# Substitutions in a nanobody against a Chryseobacterium immunity protein

The target was immunity protein 8 of a polymorphic toxin system from Chryseobacterium.

Target sequence, possibly a single domain: MALPKKTSKIITVNNIKYSWMASGNDDIIYLIICLKESPGQKLLASFNYVNIFENDIVEVQIIPSIVKQVIEYAINKGWNPYKKGKEFNIGTMNDLINYTT

Starting nanobody, numbered sequentially along the chain: QVQLQESGGGLVQAGGSLRLSCAASGSTSNIIIMGWYRQAPGKQRELLASILVNGKAAYADSVKDRFTISRDNAKNTVYLQINSLKPEDTAVYYCNSRRGYRLDSKDQYWGQGTQVTVSS

The predicted pose of the binder on its target:
Amino acid sequence: MALPKKTSKIITVNNIKYSWMASGNDDIIYLIICLKESPGQKLLASFNYVNIFENDIVEVQIIPSIVKQVIEYAINKGWNPYKKGKEFNIGTMNDLINYTT
Amino acid sequence: QVQLQESGGGLVQAGGSLRLSCAASGSTSNIIIMGWYRQAPGKQRELLASILVNGKAAYADSVKDRFTISRDNAKNTVYLQINSLKPEDTAVYYCNSRRGYRLDSKDQYWGQGTQVTVSS
């Protein structure tokens, strides 16, 4: 089932187009990804807000380089974007991202 | 796995300025936040400033008008510009880096510190 066009963006990773969207709720950002065309299993990742100072938390801004890394990690962990099925939830990704690329 | 090396401390007269540097080496690619703390004799270590990998910074109210944190991700280095120094700023200044998203994360690293001494 495809993501809504109004709120989703497109990324190409290794010549494959994906749709993705991110939304925050209760100090967590959820990132949802699927193929752009003929999507199978959706990919779900989450990012906790980060304590920048004592009582201050900030969201991790979801940018294309982060989305690419989530896609590549998930494929390595067994997500198959072509296969119909339940949402593939890879959990919290904060500590698995290379932020310097 | 992460090593932090502070530099730039020293003796300075009141009203003066210093720029502290902290170079990170080792497994640095997933460090989310770097920060500066200080500890004066007989006092608890206090958080002065933190900076997120995207450059967003936060400061303690006591220093926000005098201190500026910045970071150069290409060099894995964070800086603290400390201006209008007062004798009360005399302390050991520590660099900190964090992979975890919480202040009390156990996945964090500390430098050995650099002494700042402000004379009147």

All structures and changes in binding described here came from calculation, not experiment.

## Design 1: N30R + Y101V

The nanobody's Asn30, in CDR1, hydrogen-bonded to the backbone of target Asp95. Its Tyr101, in CDR3, lay against target Asn48, Val50 and Asn94 and hydrogen-bonded to Asn48.

The design was predicted to bind better and became the parent sequence. Arg30 kept the backbone bond, reached target Leu96 and hydrogen-bonded to Asn98. Val101 gave up the Asn48 bond but retained the packing and a main-chain bond to target Asn51. Arginine's reach may have helped, although the substitutions were not tested separately.

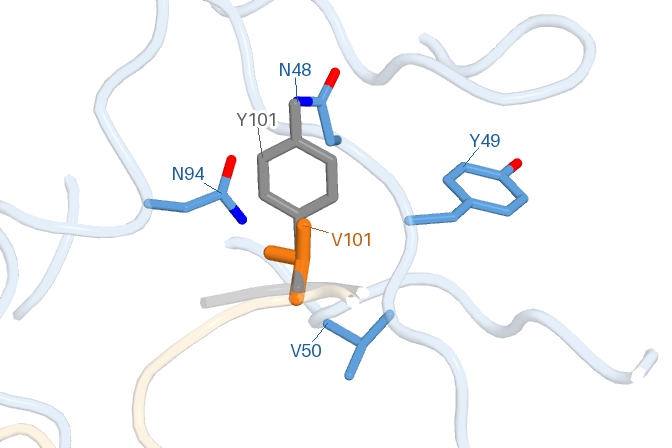
Y101V beside target Asn48, Tyr49, Val50 and Asn94, with the old side chain gray, the new one orange and target residues blue. Here and below, any dashes link polar atoms that lie close in one sampled model; the discussion ignores those that don't recur across predictions.

## Design 2: S29V + R99K + G100P

Ser29 in CDR1 hydrogen-bonded to target Asn98 and paired its backbone with Tyr99 and Thr100. Arg99 and Gly100 in CDR3 only grazed target Asp95.

The calculation disfavored this design. Val29 lost the bonds to Asn98 and Thr100. Pro100 gained packing on target Val50, Asn94 and Tyr99, but nanobody Ile32 and Val101 both lost Val50, so proline may have displaced useful contacts.

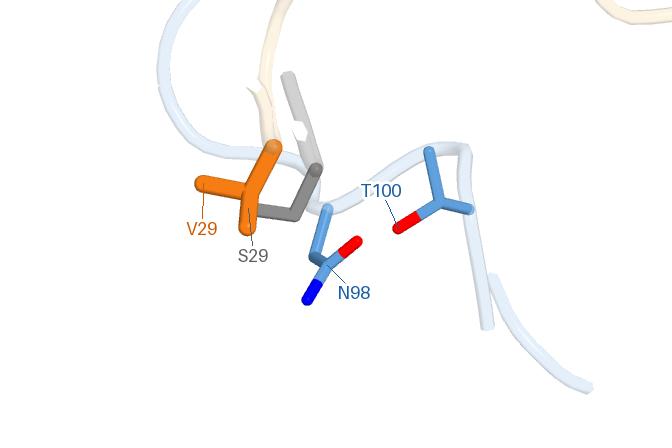
S29V beside target Asn98 and Thr100.

## Design 3: S50R + A58S

In CDR2, Ser50 hydrogen-bonded to the backbone of target Ile52, and Ala58 rested on Ile52 and Phe53.

The design scored far below the parent sequence, and no reliable binding arrangement emerged. A long, charged arginine probably fitted poorly where a small serine had approached the target's strand.

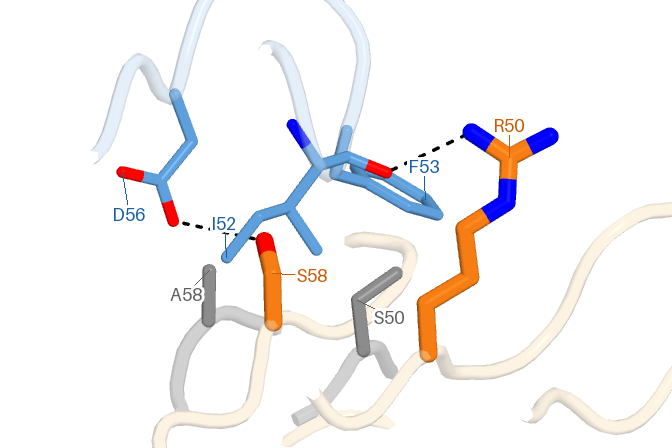
A58S and S50R with target Ile52, Phe53 and Asp56.

## Design 4: R30V + V101D

The nanobody's Arg30 engaged target Asp95, Leu96 and Asn98, while its Val101 sat against Asn48, Val50 and Asn94.

This pair came out behind in the prediction. Val30 merely brushed target Tyr99. Asp101 hydrogen-bonded to Asn48 but brought a negative charge near Asp95. Both the lost arginine contacts and charge repulsion were plausible costs.

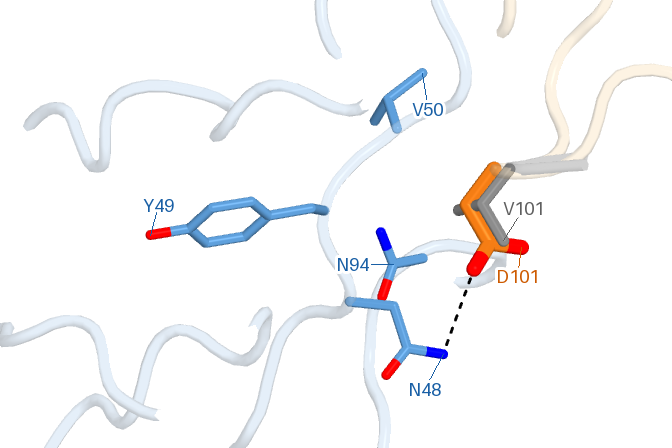
V101D among target Asn48, Tyr49, Val50 and Asn94.

## Design 5: I33V + A58G

Ile33 in CDR1 touched target Ile52, and Ala58 in CDR2 touched both Ile52 and Phe53.

The design scored about level with the parent sequence, which was retained. Both smaller residues made only marginal contact, suggesting that the packing they gave up had contributed little.

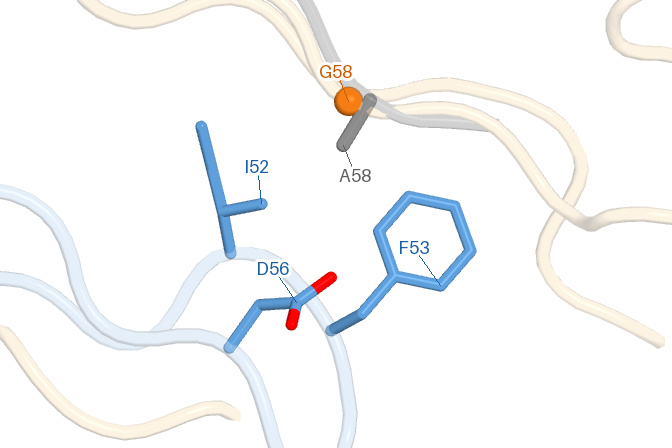
A58G near target Ile52, Phe53 and Asp56.

## Design 6: S29R + I33V

The nanobody's Ser29 hydrogen-bonded to target Asn98 and to the backbone of Tyr99 and Thr100. Its Ile33 leaned on target Ile52.

The calculation favored this design, making it the new parent sequence. Arg29 kept the backbone pairing and the packing on Asn98, though not the hydrogen bond to it, while Val33 scarcely reached the target. The near-neutral result of design 5 pointed tentatively to Arg29, but the contacts did not explain the gain.

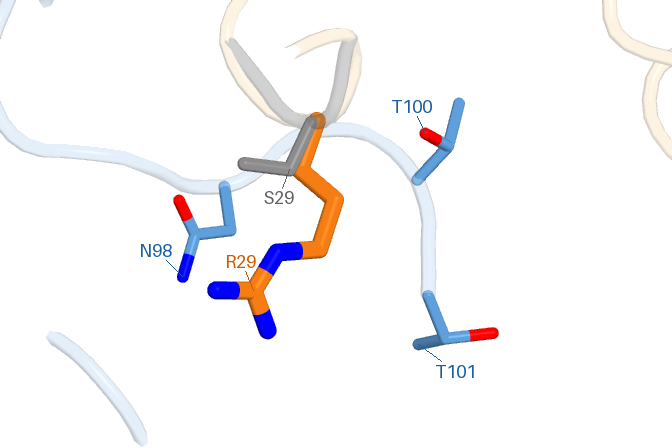
S29R beside target Asn98, Thr100 and Thr101.

## Design 7: Y59N + V101R

Tyr59 in CDR2 lay just within reach of target Phe53. Val101 in CDR3 covered target Val50 and Asn94 and bonded through its backbone to Asn51.

Predicted binding was much worse. Asn59 remained peripheral, and Arg101 kept the backbone bond but exchanged Asn94 for Asn48. Placing a charge against nonpolar Val50 may have been costly, as may losing the ring at nanobody position 59.

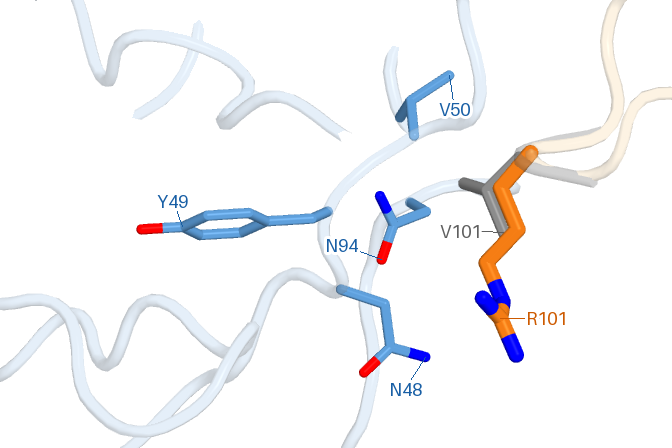
V101R with target Asn48, Tyr49, Val50 and Asn94.

## Design 8: T28G + S50T

Thr28 in CDR1 skimmed target Thr100, while Ser50 in CDR2 sat against Ile52 and bonded to its backbone.

The design fell far behind in the prediction and could not be placed on the target with confidence. Threonine keeps a hydroxyl, but its extra methyl group may have crowded a close approach. Glycine could also have loosened CDR1.

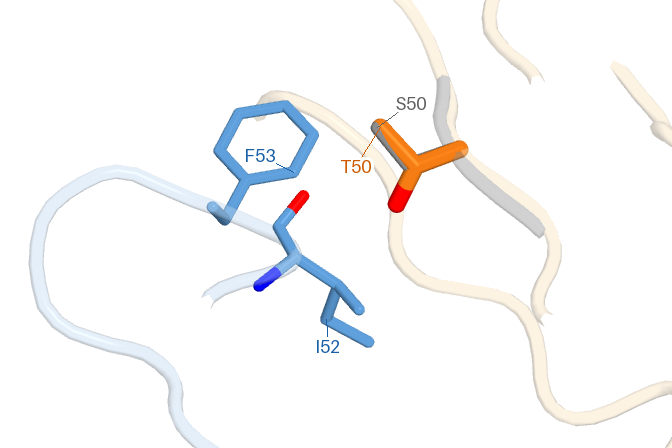
S50T laid onto the earlier design's pose, beside target Ile52 and Phe53.

## Design 9: I32L + N54Y + Y59F

Ile32 in CDR1 lay against target Val50 and Tyr99. In CDR2, Asn54 and Tyr59 had only glancing contact with target Gln61 and Phe53, respectively.

This combination scored above the parent sequence and replaced it. Leu32 and Phe59 touched the same residues as their predecessors. Tyr54, however, spread over target Val60, Ile63, Ile66 and Tyr99 and hydrogen-bonded to the Tyr99 backbone. A ring able to cover a hydrophobic patch while offering a hydroxyl was the likeliest source of the gain, though it was never tested alone.

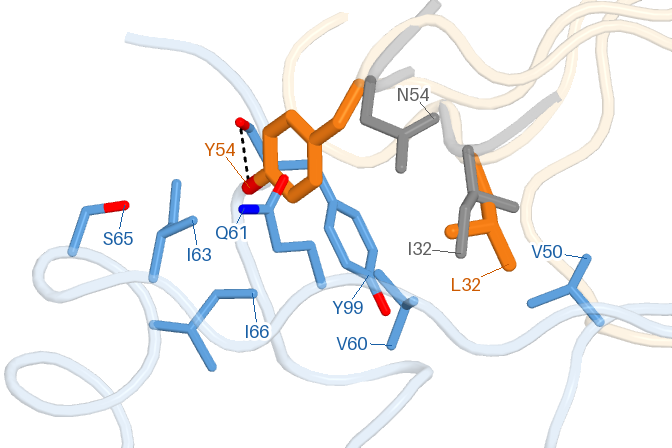
N54Y and I32L with target Val50, Val60, Gln61, Ile63, Ser65, Ile66 and Tyr99.

## Design 10: G100N + V101M

In CDR3, Gly100 hardly met target Asp95, and Val101 nestled against Asn48, Val50 and Asn94.

The calculation strongly disfavored the pair. Met101 added contact with target Tyr49, and Asn100 stayed marginal. Meanwhile, nanobody Arg29 lost its backbone bond to target Thr100, and Arg30 its bond to Asn98. The larger CDR3 residues may have shifted how CDR1 was seated.

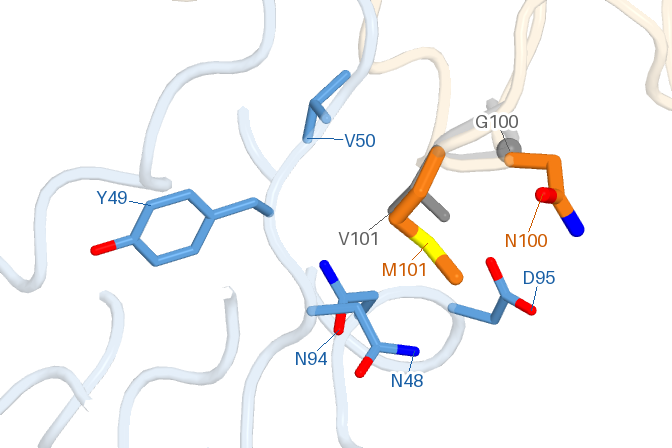
V101M and G100N near target Asn48, Tyr49, Val50, Asn94 and Asp95.

## Design 11: R29T + L32F

In this parent sequence, the nanobody's Arg29 lay along target Asn98, Thr100 and Thr101 and paired with the Tyr99 and Thr100 backbone. Its Leu32 touched target Val50 and Tyr99.

The design was predicted to bind much worse. Thr29 lost Thr100 and Thr101. Phe32 reached target Val60, but nanobody Tyr54 came away from Ile63 and Ile66, suggesting that the added ring disturbed neighboring packing.

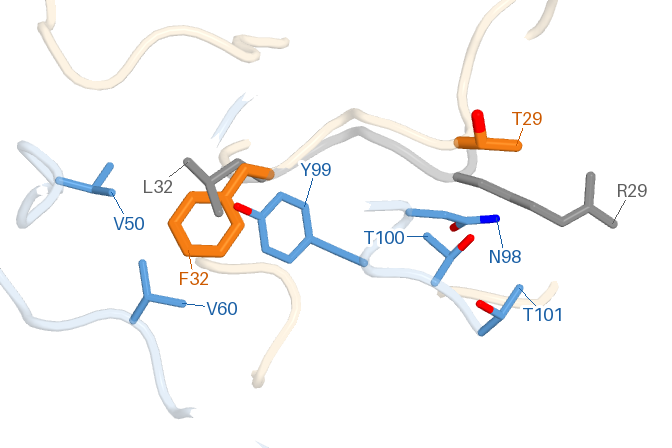
R29T and L32F with target Val50, Val60, Asn98, Tyr99, Thr100 and Thr101.

## Design 12: I31T + V33P + A58D

In CDR1, Ile31 grazed target Tyr99, and Val33 grazed Val50 and Ile52. Ala58 in CDR2 rested on target Ile52 and Phe53.

The design scored far lower, with no dependable model of the complex. Aspartate would have put a charge against hydrophobic side chains, and proline could have distorted the end of CDR1.

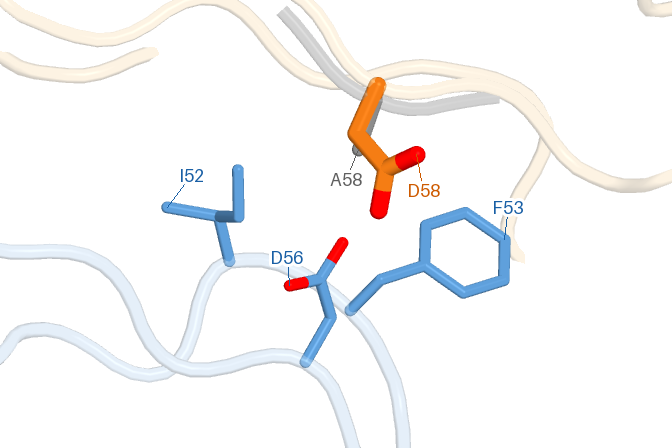
A58D laid onto the earlier design's pose, near target Ile52, Phe53 and Asp56.

## Design 13: S50T + G100L + L103N

The nanobody's Ser50 bonded to the backbone of target Ile52, its Gly100 brushed Asp95, and its Leu103, in CDR3, covered Asn51, Phe53 and Glu54.

The prediction put this design far behind and left its placement uncertain. Sharing that result with design 8 cast suspicion on S50T, although polar Asn103 would also have been a poor partner for the Phe53 ring.

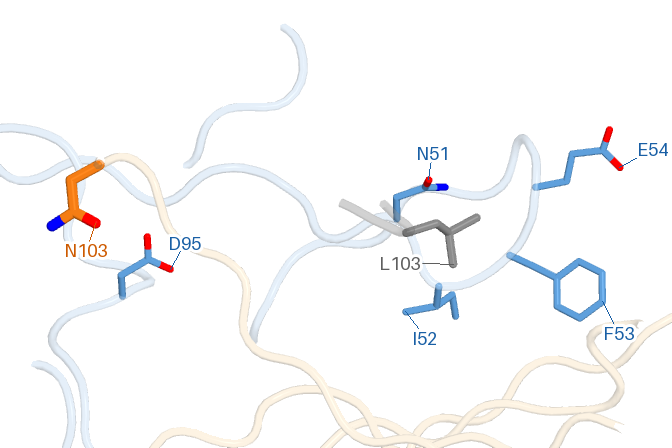
L103N laid onto the earlier design's pose, with target Asn51, Ile52, Phe53, Glu54 and Asp95.

## Design 14: R30A + V33L + S50F

The nanobody's Arg30 hydrogen-bonded to target Asp95 and Asn98, its Val33 lay loosely by Val50 and Ile52, and its Ser50 bonded to the Ile52 backbone.

The design was heavily disfavored by the calculation and docked differently. Ala30 had no consistent partner, Leu33 met target Ile57, and Phe50 lay against Val50, Asn51, Ile52 and Ile57. The bulky ring probably could not fit the original arrangement, and the new packing apparently did not compensate.

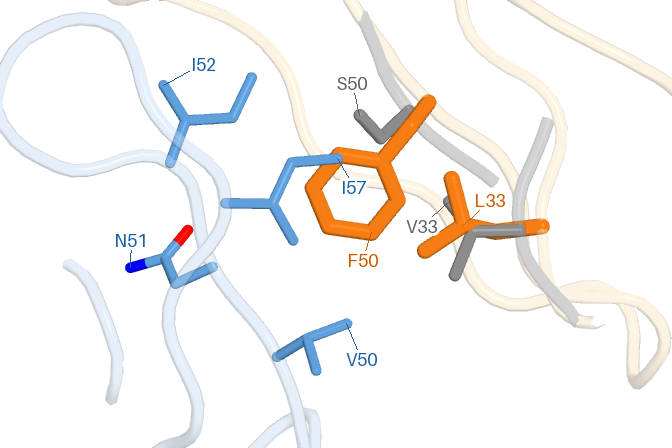
S50F and V33L with the old binder laid onto the new pose, beside target Val50, Asn51, Ile52 and Ile57.

## Design 15: R29P + L32F + R98W

The nanobody's Arg29 paired with the backbone of target Tyr99 and Thr100, and its Leu32 touched Val50 and Tyr99. Arg98 in CDR3 hydrogen-bonded to the backbone of target Asn51.

Binding was predicted to be far worse. Trp98 kept the Asn51 bond and added packing on Ile52, while Phe32 again reached Val60. Pro29, which has no amide hydrogen, lost the Thr100 bond, and nanobody Arg30 lost target Asn98. A poorer fit of CDR1 probably outweighed the added packing.

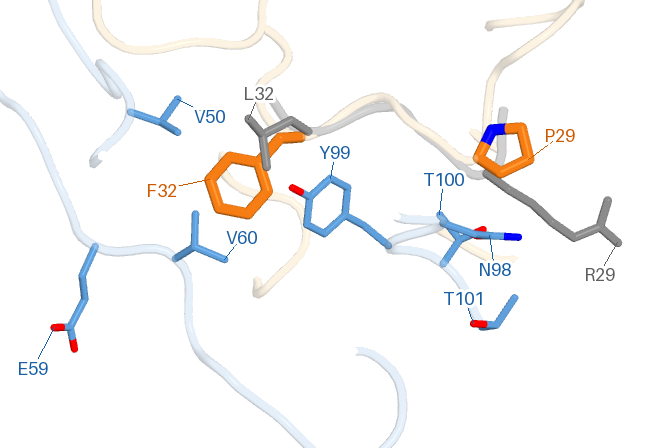
R29P and L32F with target Val50, Glu59, Val60, Asn98, Tyr99, Thr100 and Thr101.

## Design 16: R29T + R30L + L103V

The nanobody's Arg29 and Arg30 together contacted the target loop from Asp95 to Thr101, while its Leu103 covered Asn51, Phe53 and Glu54.

This design scored far below the parent sequence. Thr29 preserved the backbone pairing but lost its packing, Leu30 kept only contact with Asn98, and Val103 no longer reached Glu54. The result suggested that backbone pairing needed support from the longer side chains.

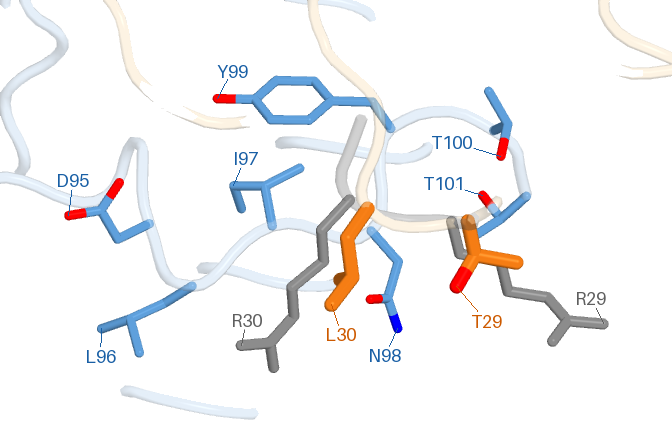
R29T and R30L along the target loop from Asp95 to Thr101.

## Design 17: F59P + L103I

Phe59 in CDR2 made only light contact with target Phe53, whereas Leu103 in CDR3 lay against Asn51, Phe53 and Glu54.

The pair came out far behind in the prediction, without a trustworthy bound structure. Proline may have disrupted the nanobody strand beside Ala58, or isoleucine's branching may have spoiled the fit at position 103.

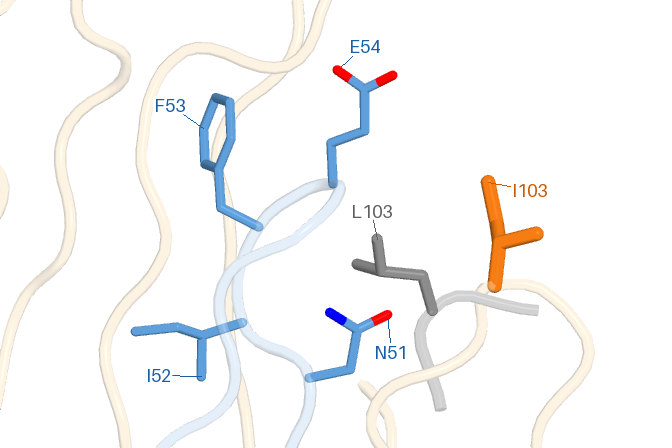
L103I laid onto the earlier design's pose, with target Asn51, Ile52, Phe53 and Glu54.

## Design 18: T28S + L32Y

In CDR1, Thr28 skimmed target Thr100, and Leu32 sat against Val50 and Tyr99.

The calculation strongly disfavored the design. Ser28 stayed peripheral. Tyr32 reached target Val60, but nanobody Arg29 lost its backbone pairing with Tyr99 and Thr100. As in designs 11 and 15, a ring at position 32 seemed to gain contact at its neighbors' expense.

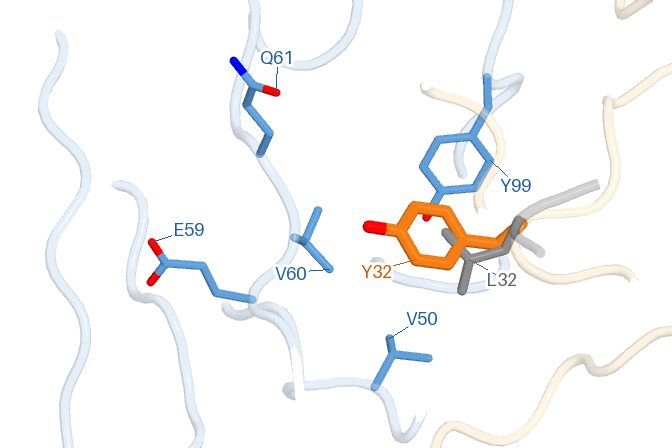
L32Y among target Val50, Glu59, Val60, Gln61 and Tyr99.

## The resulting nanobody

Design 9 was the best overall, carrying S29R + N30R + I32L + I33V + N54Y + Y59F + Y101V. It was predicted to bind far better than the starting nanobody, with a confidently modelled interface.

Final sequence: QVQLQESGGGLVQAGGSLRLSCAASGSTRRILVMGWYRQAPGKQRELLASILVYGKAAFADSVKDRFTISRDNAKNTVYLQINSLKPEDTAVYYCNSRRGVRLDSKDQYWGQGTQVTVSS

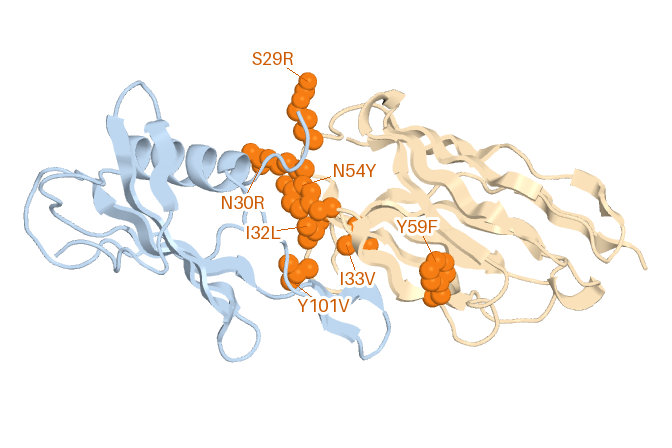
The final complex, with the target pale blue, the nanobody pale orange and side chains that differ from the start shown as orange spheres.

## What this target wants from a binder

The predictions favored arginines at nanobody positions 29 and 30, where long side chains and backbone pairing engaged the target's Asp95 to Thr101 loop. At position 54 they favored tyrosine, covering target Val60, Ile63, Ile66 and Tyr99.

Around the target's Asn48 to Phe53 stretch, the preferred nanobody residues were mostly compact: Ser50 bonding to the Ile52 backbone, Ala58 beside Ile52 and Phe53, Leu32 and Val101 against Val50, and Leu103 on Phe53. Nanobody Arg98 and the main chain of Val101 supplied hydrogen bonds to target Asn51.

Disfavored designs included those with a larger residue at nanobody position 50 or 100, a ring at 32, a charge at 58 or 101, a replacement for Leu103, or a new proline. Because substitutions always came in groups, these assignments remained inferences. Overall, the predictions favored added packing only when the existing fit along the target's strand and loop was preserved.